Nanobody design against a Peribacillus DUF2225 domain-containing protein

A helical surface crowded with lysine, glutamate and glutamine poses a chemical problem: a binder must bury the few hydrophobic patches without stranding polar groups away from water. That is the task for this nanobody on a DUF2225 domain-containing protein from Peribacillus. All structures and effects on binding are computed, and none has been tested experimentally.

Target sequence: MEIIMEKVSSQSIPHHFSKERSIKDAINTYMLASYCGALKKEKHIILAGICLRIAWLYRINQTKEQEERFLKFALKEYEASYSTGDFSGTQVSETKILYLAGDISRRIGNEKAAIKYFSLVFERQKNAREASIIQMARDRFQELKQKHETSHPMLLH

Starting nanobody: QVQLVESGGGLVQPRGSLRLSCAASGFTISGTLMSWYRQAPGKEREMVSTIYDGLDYTNYSDSVKGRFTISRDNAKNTVYLHMNSLKPEDTAVYYCNAILANGDPWGQGTQVTVSS

A model of the two together, with the target as the first chain:
Amino acid sequence: MEIIMEKVSSQSIPHHFSKERSIKDAINTYMLASYCGALKKEKHIILAGICLRIAWLYRINQTKEQEERFLKFALKEYEASYSTGDFSGTQVSETKILYLAGDISRRIGNEKAAIKYFSLVFERQKNAREASIIQMARDRFQELKQKHETSHPMLLH
Amino acid sequence: QVQLVESGGGLVQPRGSLRLSCAASGFTISGTLMSWYRQAPGKEREMVSTIYDGLDYTNYSDSVKGRFTISRDNAKNTVYLHMNSLKPEDTAVYYCNAILANGDPWGQGTQVTVSS
């Protein structure tokens, strides 16, 4: 989702050093930022973004257990941001938070939560300014639908 | 041609009941996320209920939870909204919506009026 979009833009990956070393240095930097942010009681929307970045770095470094752990942390922080409204006055919209929560839920295997969040994004269909976010949610939902159709629980007769 | 046609709206007394129907043509409601929305005068359109049979998923807005029930009949290619314990604030035009791969069709709507 947002990690995938950032992966398409390789501009966020350092070069001139060992790729593995540079990724580990970036992880350590963001881990420190998440720890300091938690101590300062930073806004949930900020902590969510940090956790999502850490998950993306673990994905690049092929560390699946840590990627999933930080996807779960990011989801909790996005949900807290949505319920408290602390994203107000930032560049992150309510619709984007709902989309991110849905896509993270899909990635960690919680398909019911993903459908719930994508359904809430679809409620925003009246908001033409966010048509691209609605389209991304539609695409992810169709992927879930296709997955269900190919894993039908009934056997052929 | 994809089409959604709502019916079953009308005038009803408070605490009354009403059943709305959304007949779909041009696609199969089985495996499709289907929703009911409503729009009261001077207000924005809001989600009322959603159904998706792929995960036996249903959802309701807090304002209708416990009073409204969404269901489907795949043989008739129709989605229903059974509305109980109706209140004046339920007065709105009710719309049916489907999420398809290349579009989100809407019906023309059916008026529900709950007398005050």

Numbering runs sequentially along each chain, without an antibody scheme. Below, residues numbered up to 106 are the binder's, and those from 111 onward are the target's. CDR2 lies against target I115, CDR1 near K145, and CDR3 around F122 and R138, while the framework meets E123 and K126. The starting design is the first lead.

1. Y52->H + G54->N + L100->K. In CDR2, Y52 packs against target I115 and F141, and the G54 backbone hydrogen-bonds to H148; CDR3's L100 only grazes R138 and Q142. The variant ranks far lower, with no reliable pose. A smaller, more polar ring may cover the hydrophobic pair poorly, but any of the three mutations could be responsible.

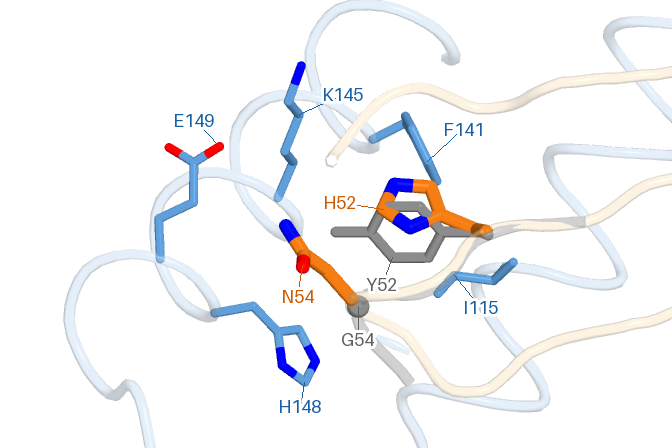
Y52->H and G54->N overlaid on the lead's pose near I115, F141 and H148, with old side chains gray, new ones orange and target residues blue. Dashes in these pictures mark polar contacts in a single prediction; a bond that most other predictions lack is treated as absent in the text.

2. I99->Q. This CDR3 isoleucine rests on target F122. The mutation is predicted to be harmless but no improvement, so the lead stays. Glutamine keeps the F122 contact and adds hydrogen bonds to Q125 and R138, which may only repay the cost of taking its amide out of water.

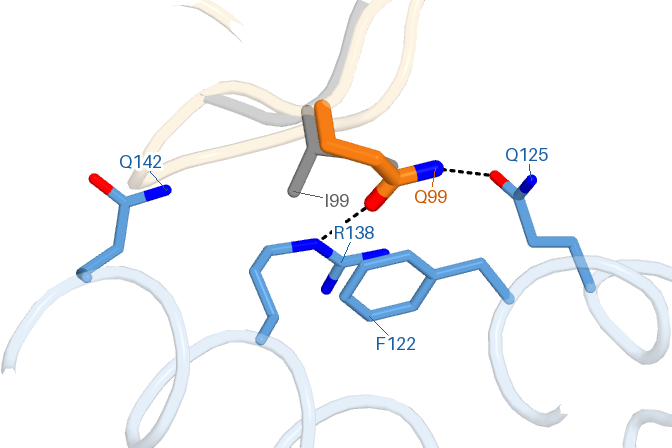
I99->Q beside target F122, Q125 and R138.

3. L100->Y + A101->T. L100 is at the margin of the interface, while A101 packs against target Q142. The pair is computed to be very unfavorable, and the complex has no dependable pose. Added bulk or branching might distort CDR3, though the two effects cannot be separated.

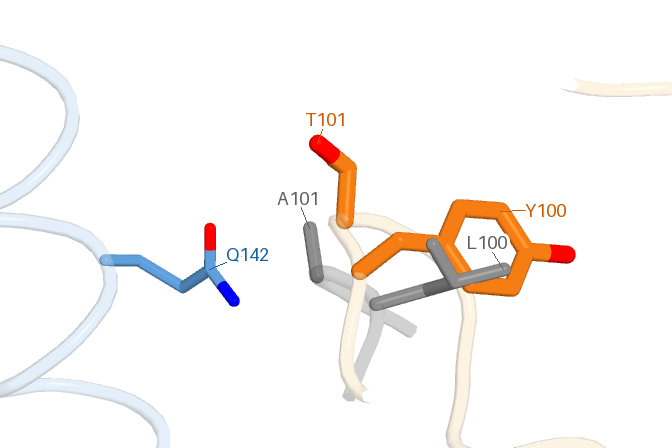
L100->Y and A101->T overlaid on the lead's pose beside target Q142.

4. Y57->F + G103->N + D104->S. Y57 in CDR2 lies on target I115 and K116. In CDR3, G103 has no steady contact, and D104 packs against Q125 and forms a salt bridge with R138. The variant ranks far higher and becomes the current lead. F57 keeps the same packing without the hydroxyl, N103 brushes R138, and S104 hydrogen-bonds to Q125 and R138. Y52 also gains packing and a hydrogen bond with H148, and I99 reaches R138. The interface seems to settle more closely despite losing a salt bridge, but no single mutation can be credited.

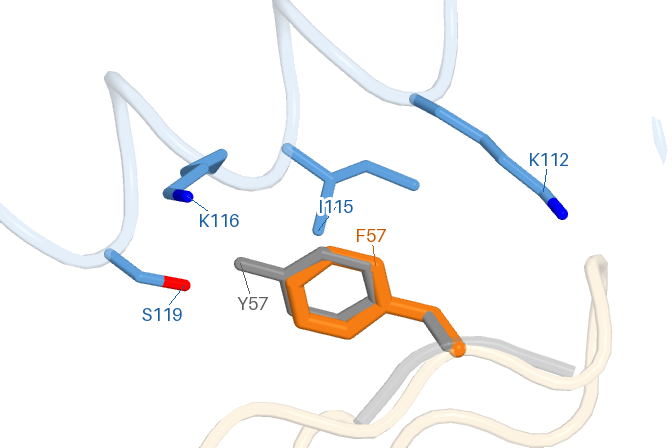
Y57->F beside target I115 and K116.

5. I99->T. In the current lead, I99 packs against both F122 and R138 of the target. Threonine is predicted to be very harmful, leaving the binding mode unresolved. Since glutamine was tolerated in the earlier lead, polarity alone is an unlikely cause; threonine may simply be too short to fill the space.

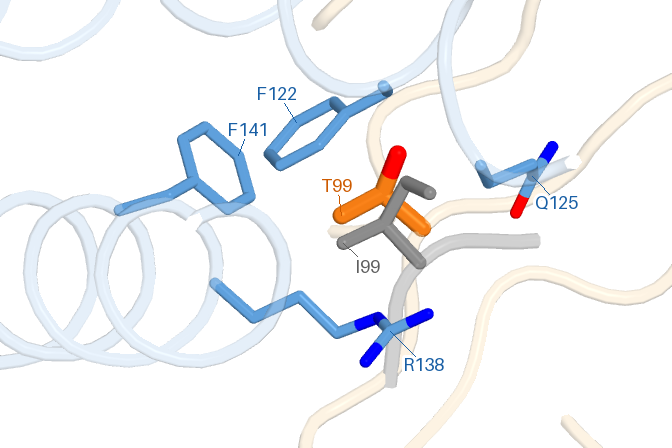
I99->T among target F122, R138 and F141.

6. L100->P. The leucine makes only glancing contact with target R138 and Q142. This variant ranks far lower and cannot be placed with confidence. So little contact is at stake that the backbone is the likelier explanation: proline removes an amide hydrogen and restricts the shapes CDR3 can take.

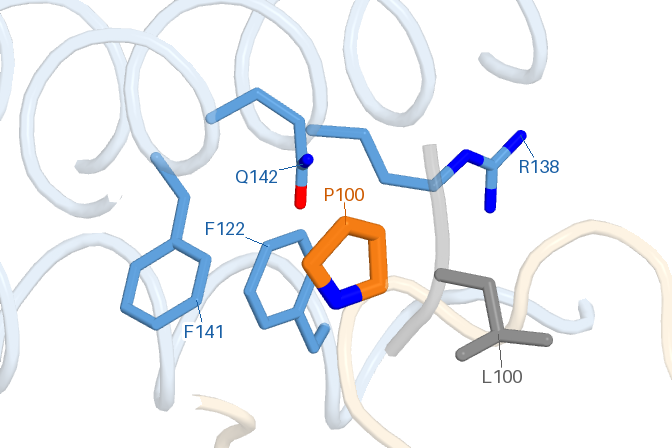
L100->P overlaid on the lead's pose near target R138 and Q142.

7. L33->Y + F57->Y + I99->W. CDR1's L33 touches target F141, F57 covers I115 and K116, and I99 meets F122 and R138. The combination is computed to be strongly unfavorable, with no convincing pose. Tyrosine at 57 was compatible with the starting complex, so crowding by the larger rings at 33 and 99 is a plausible but untested cause.

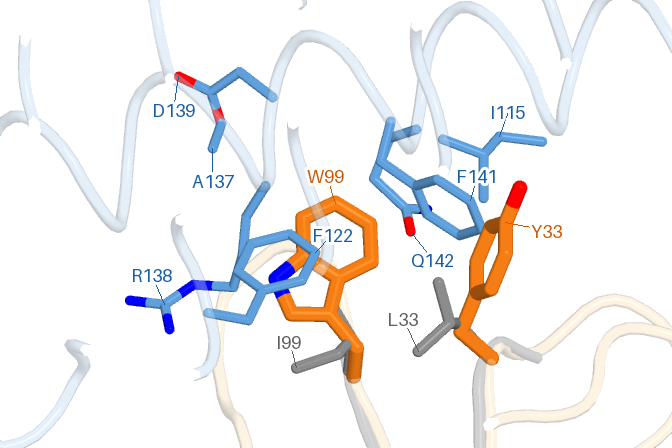
L33->Y and I99->W overlaid on the lead's pose near target F122, R138 and F141.

8. Y52->L. The tyrosine now packs against target I115, F141 and H148 and hydrogen-bonds to the histidine. Its replacement is predicted to be very harmful, and no reliable complex emerges. Leucine is hydrophobic but lacks the reach, flat face and hydroxyl that probably let tyrosine span all three.

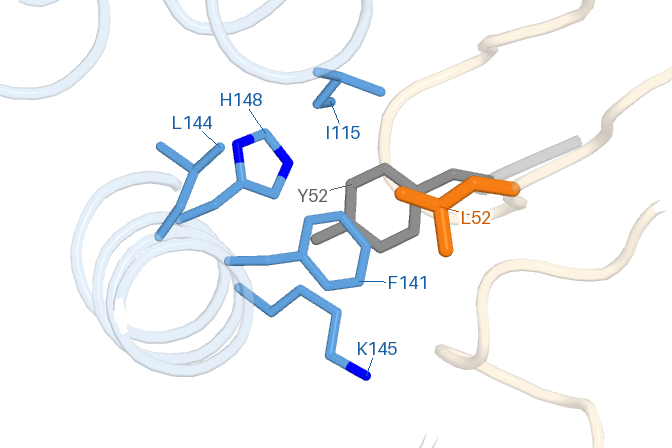
Y52->L amid target I115, F141 and H148.

9. G31->S + A101->W. The backbone of G31 in CDR1 hydrogen-bonds to target K145; A101 makes a backbone hydrogen bond to Q135 and packs against Q142. The variant ranks far lower. Those contacts all survive, S31 adds packing on K145, and L33 reaches F122, but Y52 loses H148 and L55 loses K112. The bulky tryptophan may shift the binder and loosen CDR2, although serine could contribute.

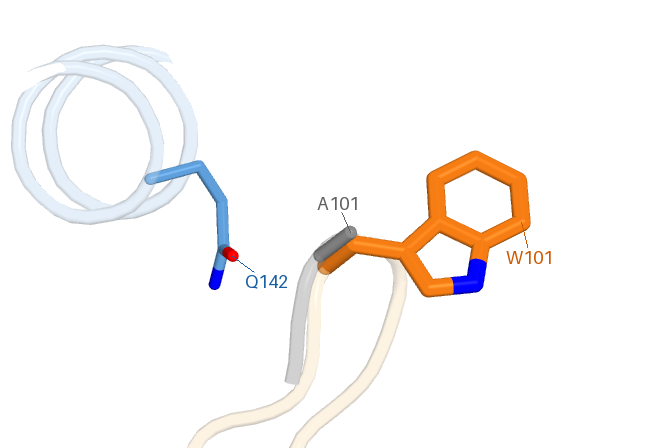
A101->W beside target Q142.

10. G54->T + F57->Q + N102->D. G54 skims target H148 and L155, F57 lies on I115 and K116, and CDR3's N102 is in marginal contact with Q135 and R138. Together they are computed to be very unfavorable, and the pose becomes uncertain. Losing the ring over I115 could explain this, as could a branched residue in a turn suited to glycine.

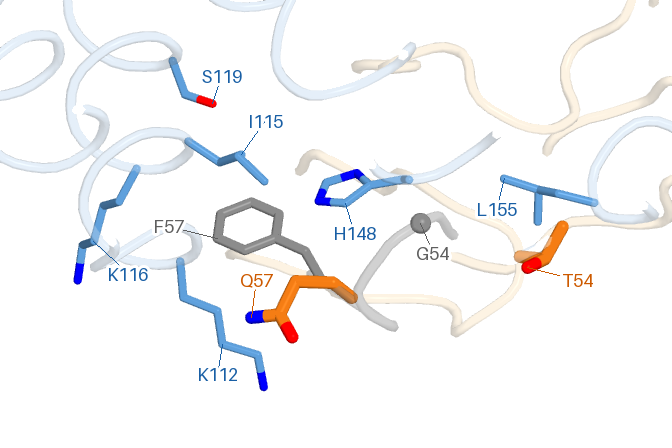
G54->T and F57->Q overlaid on the lead's pose near target I115, K116 and H148.

11. T50->K + L100->K. T50 in CDR2 lightly touches target S119, and L100 remains peripheral to R138 and Q142. This variant ranks far lower, without a trustworthy pose. Lysine at 50 may be hard to bury, and at 100 it could be repelled by R138; neither is tested alone.

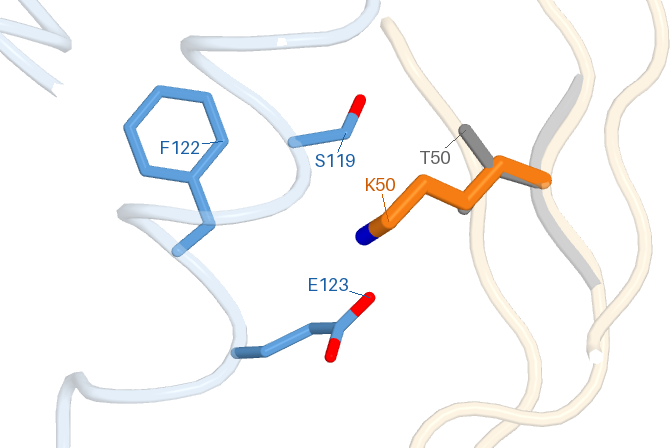
T50->K overlaid on the lead's pose near target S119, F122 and E123.

12. L55->V. This CDR2 leucine contacts target E111, K112, I115 and H148. The mutation is predicted to be helpful, and the variant becomes the current lead. Valine keeps the first three contacts and L33 gains F122, while both position 55 and Y52 lose H148. A compact side chain may seat more easily against the helix, but the contacts do not clearly explain the gain.

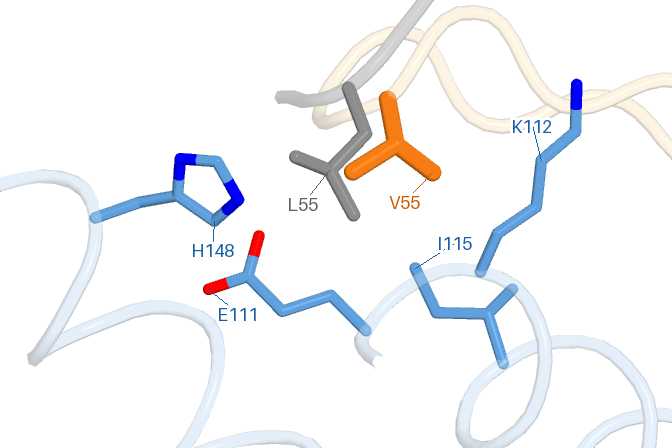
L55->V beside target E111, K112, I115 and H148.

13. G54->R + N97->T. G54 just reaches target H148, and N97 in CDR3 hydrogen-bonds to Q125. The pair is computed to be strongly unfavorable. R54 forms a salt bridge with E149 and the L100 backbone bonds to R138, but T97 only brushes Q125 and V55 loses K112. The new salt bridge apparently cannot offset the lost contacts or the lost flexibility of glycine.

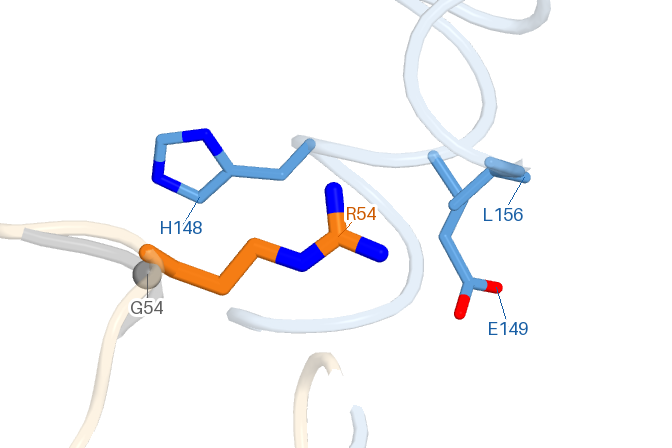
G54->R near target H148, E149 and L156.

14. G31->L + N102->R. G31 holds target K145 through its backbone alone, while N102 grazes Q135 and R138. The variant ranks higher and takes over as the current lead. L31 keeps the backbone bond and packs against H148, E149, L155 and L156. S30 gains a hydrogen bond to the L155 backbone and Y52 recovers H148, though framework W106 stops packing on Q125. R102 only skims Q135, R138 and D139, so the leucine's new packing is the likelier source of the gain, although both changed together.

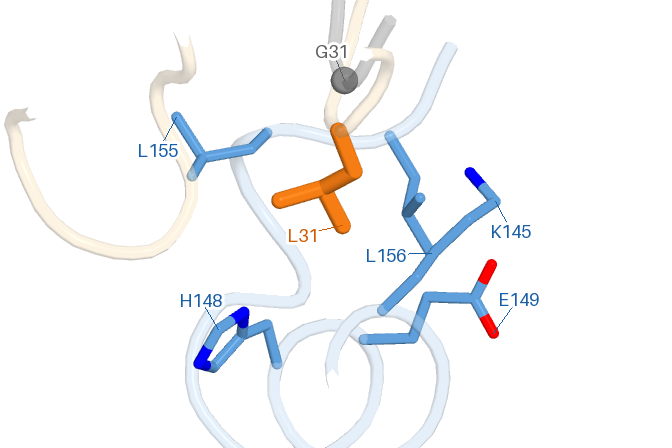
G31->L among target K145, H148, E149, L155 and L156.

15. L31->V. The leucine bonds to target K145 through its backbone and covers H148, E149, L155 and L156. Shortening it is predicted to be harmful. Valine keeps the backbone bond but packs only on K145; S30 loses L155 and Y52 loses H148. A G54 backbone bond to H148 and renewed W106 packing on Q125 do not compensate. With R102 unchanged, this suggests that leucine's reach toward the target's C-terminal tail matters.

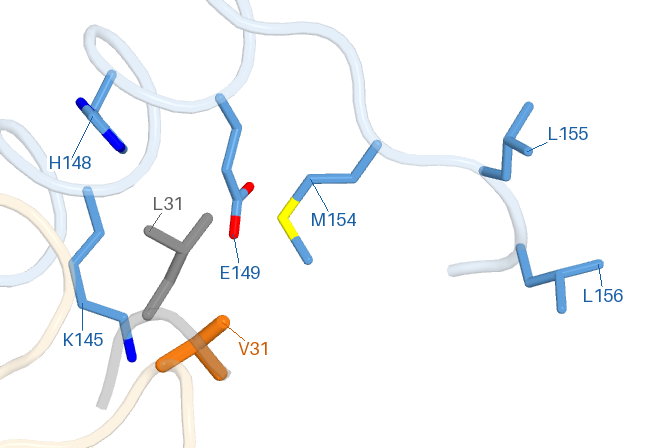
L31->V near target K145, H148, L155 and L156.

16. Y52->R + V55->F. Y52 spans target I115, F141 and H148, and V55 now touches K112, I115 and H148. The variant ranks far lower and has no well-defined pose. Arginine would put a charge on a hydrophobic patch, and phenylalanine adds bulk where valine outranked leucine, so either could be at fault.

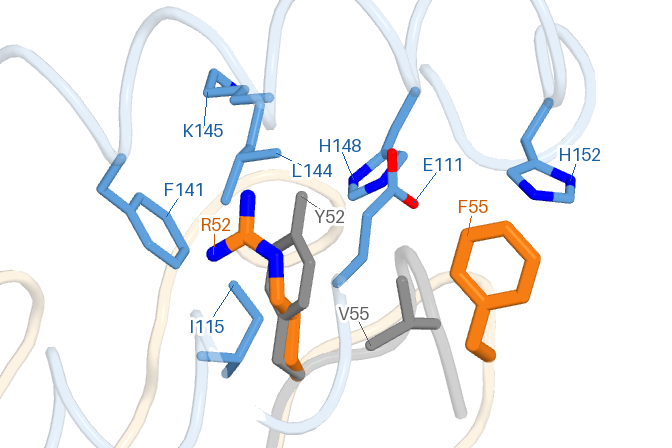
Y52->R and V55->F overlaid on the lead's pose near target I115, F141 and H148.

17. G54->I + F57->A. G54 lies at the edge of target H148 and H152, while F57 packs against I115 and K116. The pair is computed to be very unfavorable, and the binder cannot be positioned reliably. Alanine probably uncovers I115, and isoleucine may strain the CDR2 turn.

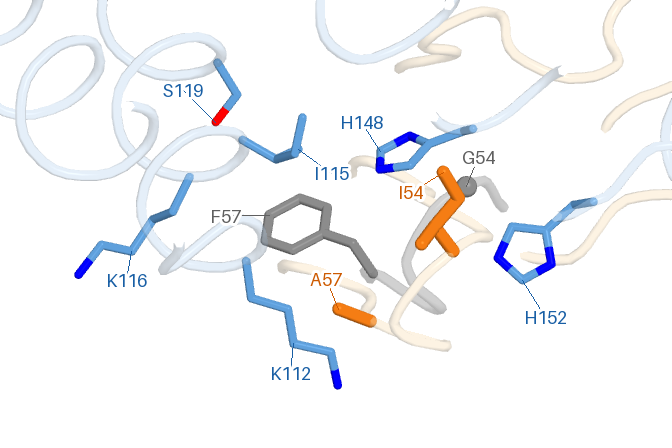
G54->I and F57->A overlaid on the lead's pose near target I115, K116 and H148.

The best design is variant 14, which carries G31->L + L55->V + Y57->F + N102->R + G103->N + D104->S. It ranks far higher than the start, and its interface is predicted with confidence.

Final nanobody: QVQLVESGGGLVQPRGSLRLSCAASGFTISLTLMSWYRQAPGKEREMVSTIYDGVDFTNYSDSVKGRFTISRDNAKNTVYLHMNSLKPEDTAVYYCNAILARNSPWGQGTQVTVSS

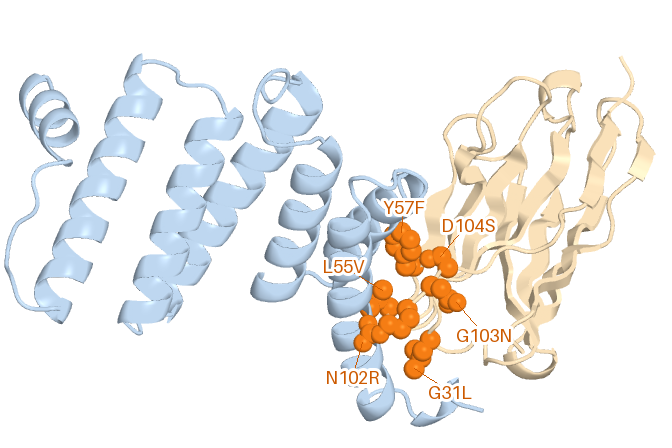
The final complex, with the target pale blue, the binder pale orange and side chains that differ from the start as orange spheres.

The predictions favor closely fitted hydrophobic cover on this target. In CDR2, that means tyrosine at 52 across I115, F141 and H148, compact valine at 55, and an aromatic ring at 57 over I115 and K116. In CDR1, leucine at 31 reaches L155 and L156, and L33 covers F141. Position 99 needs enough length to pack on F122, which isoleucine or glutamine provides. Around these, S104 hydrogen-bonds to Q125 and R138, A101 meets Q135 and Q142, framework Y37 and M47 rest on E123, and E44 pairs with K126.

The models argue against leucine at 52, threonine at 99, valine at 31 and proline at 100. Keeping G54 and L100 and avoiding large rings at 33, 55, 99 and 101 also looks prudent, though that evidence comes mostly from combined mutations. An added hydrogen bond or salt bridge does not by itself make a variant rank higher, and it is best judged by what happens to the packing around it.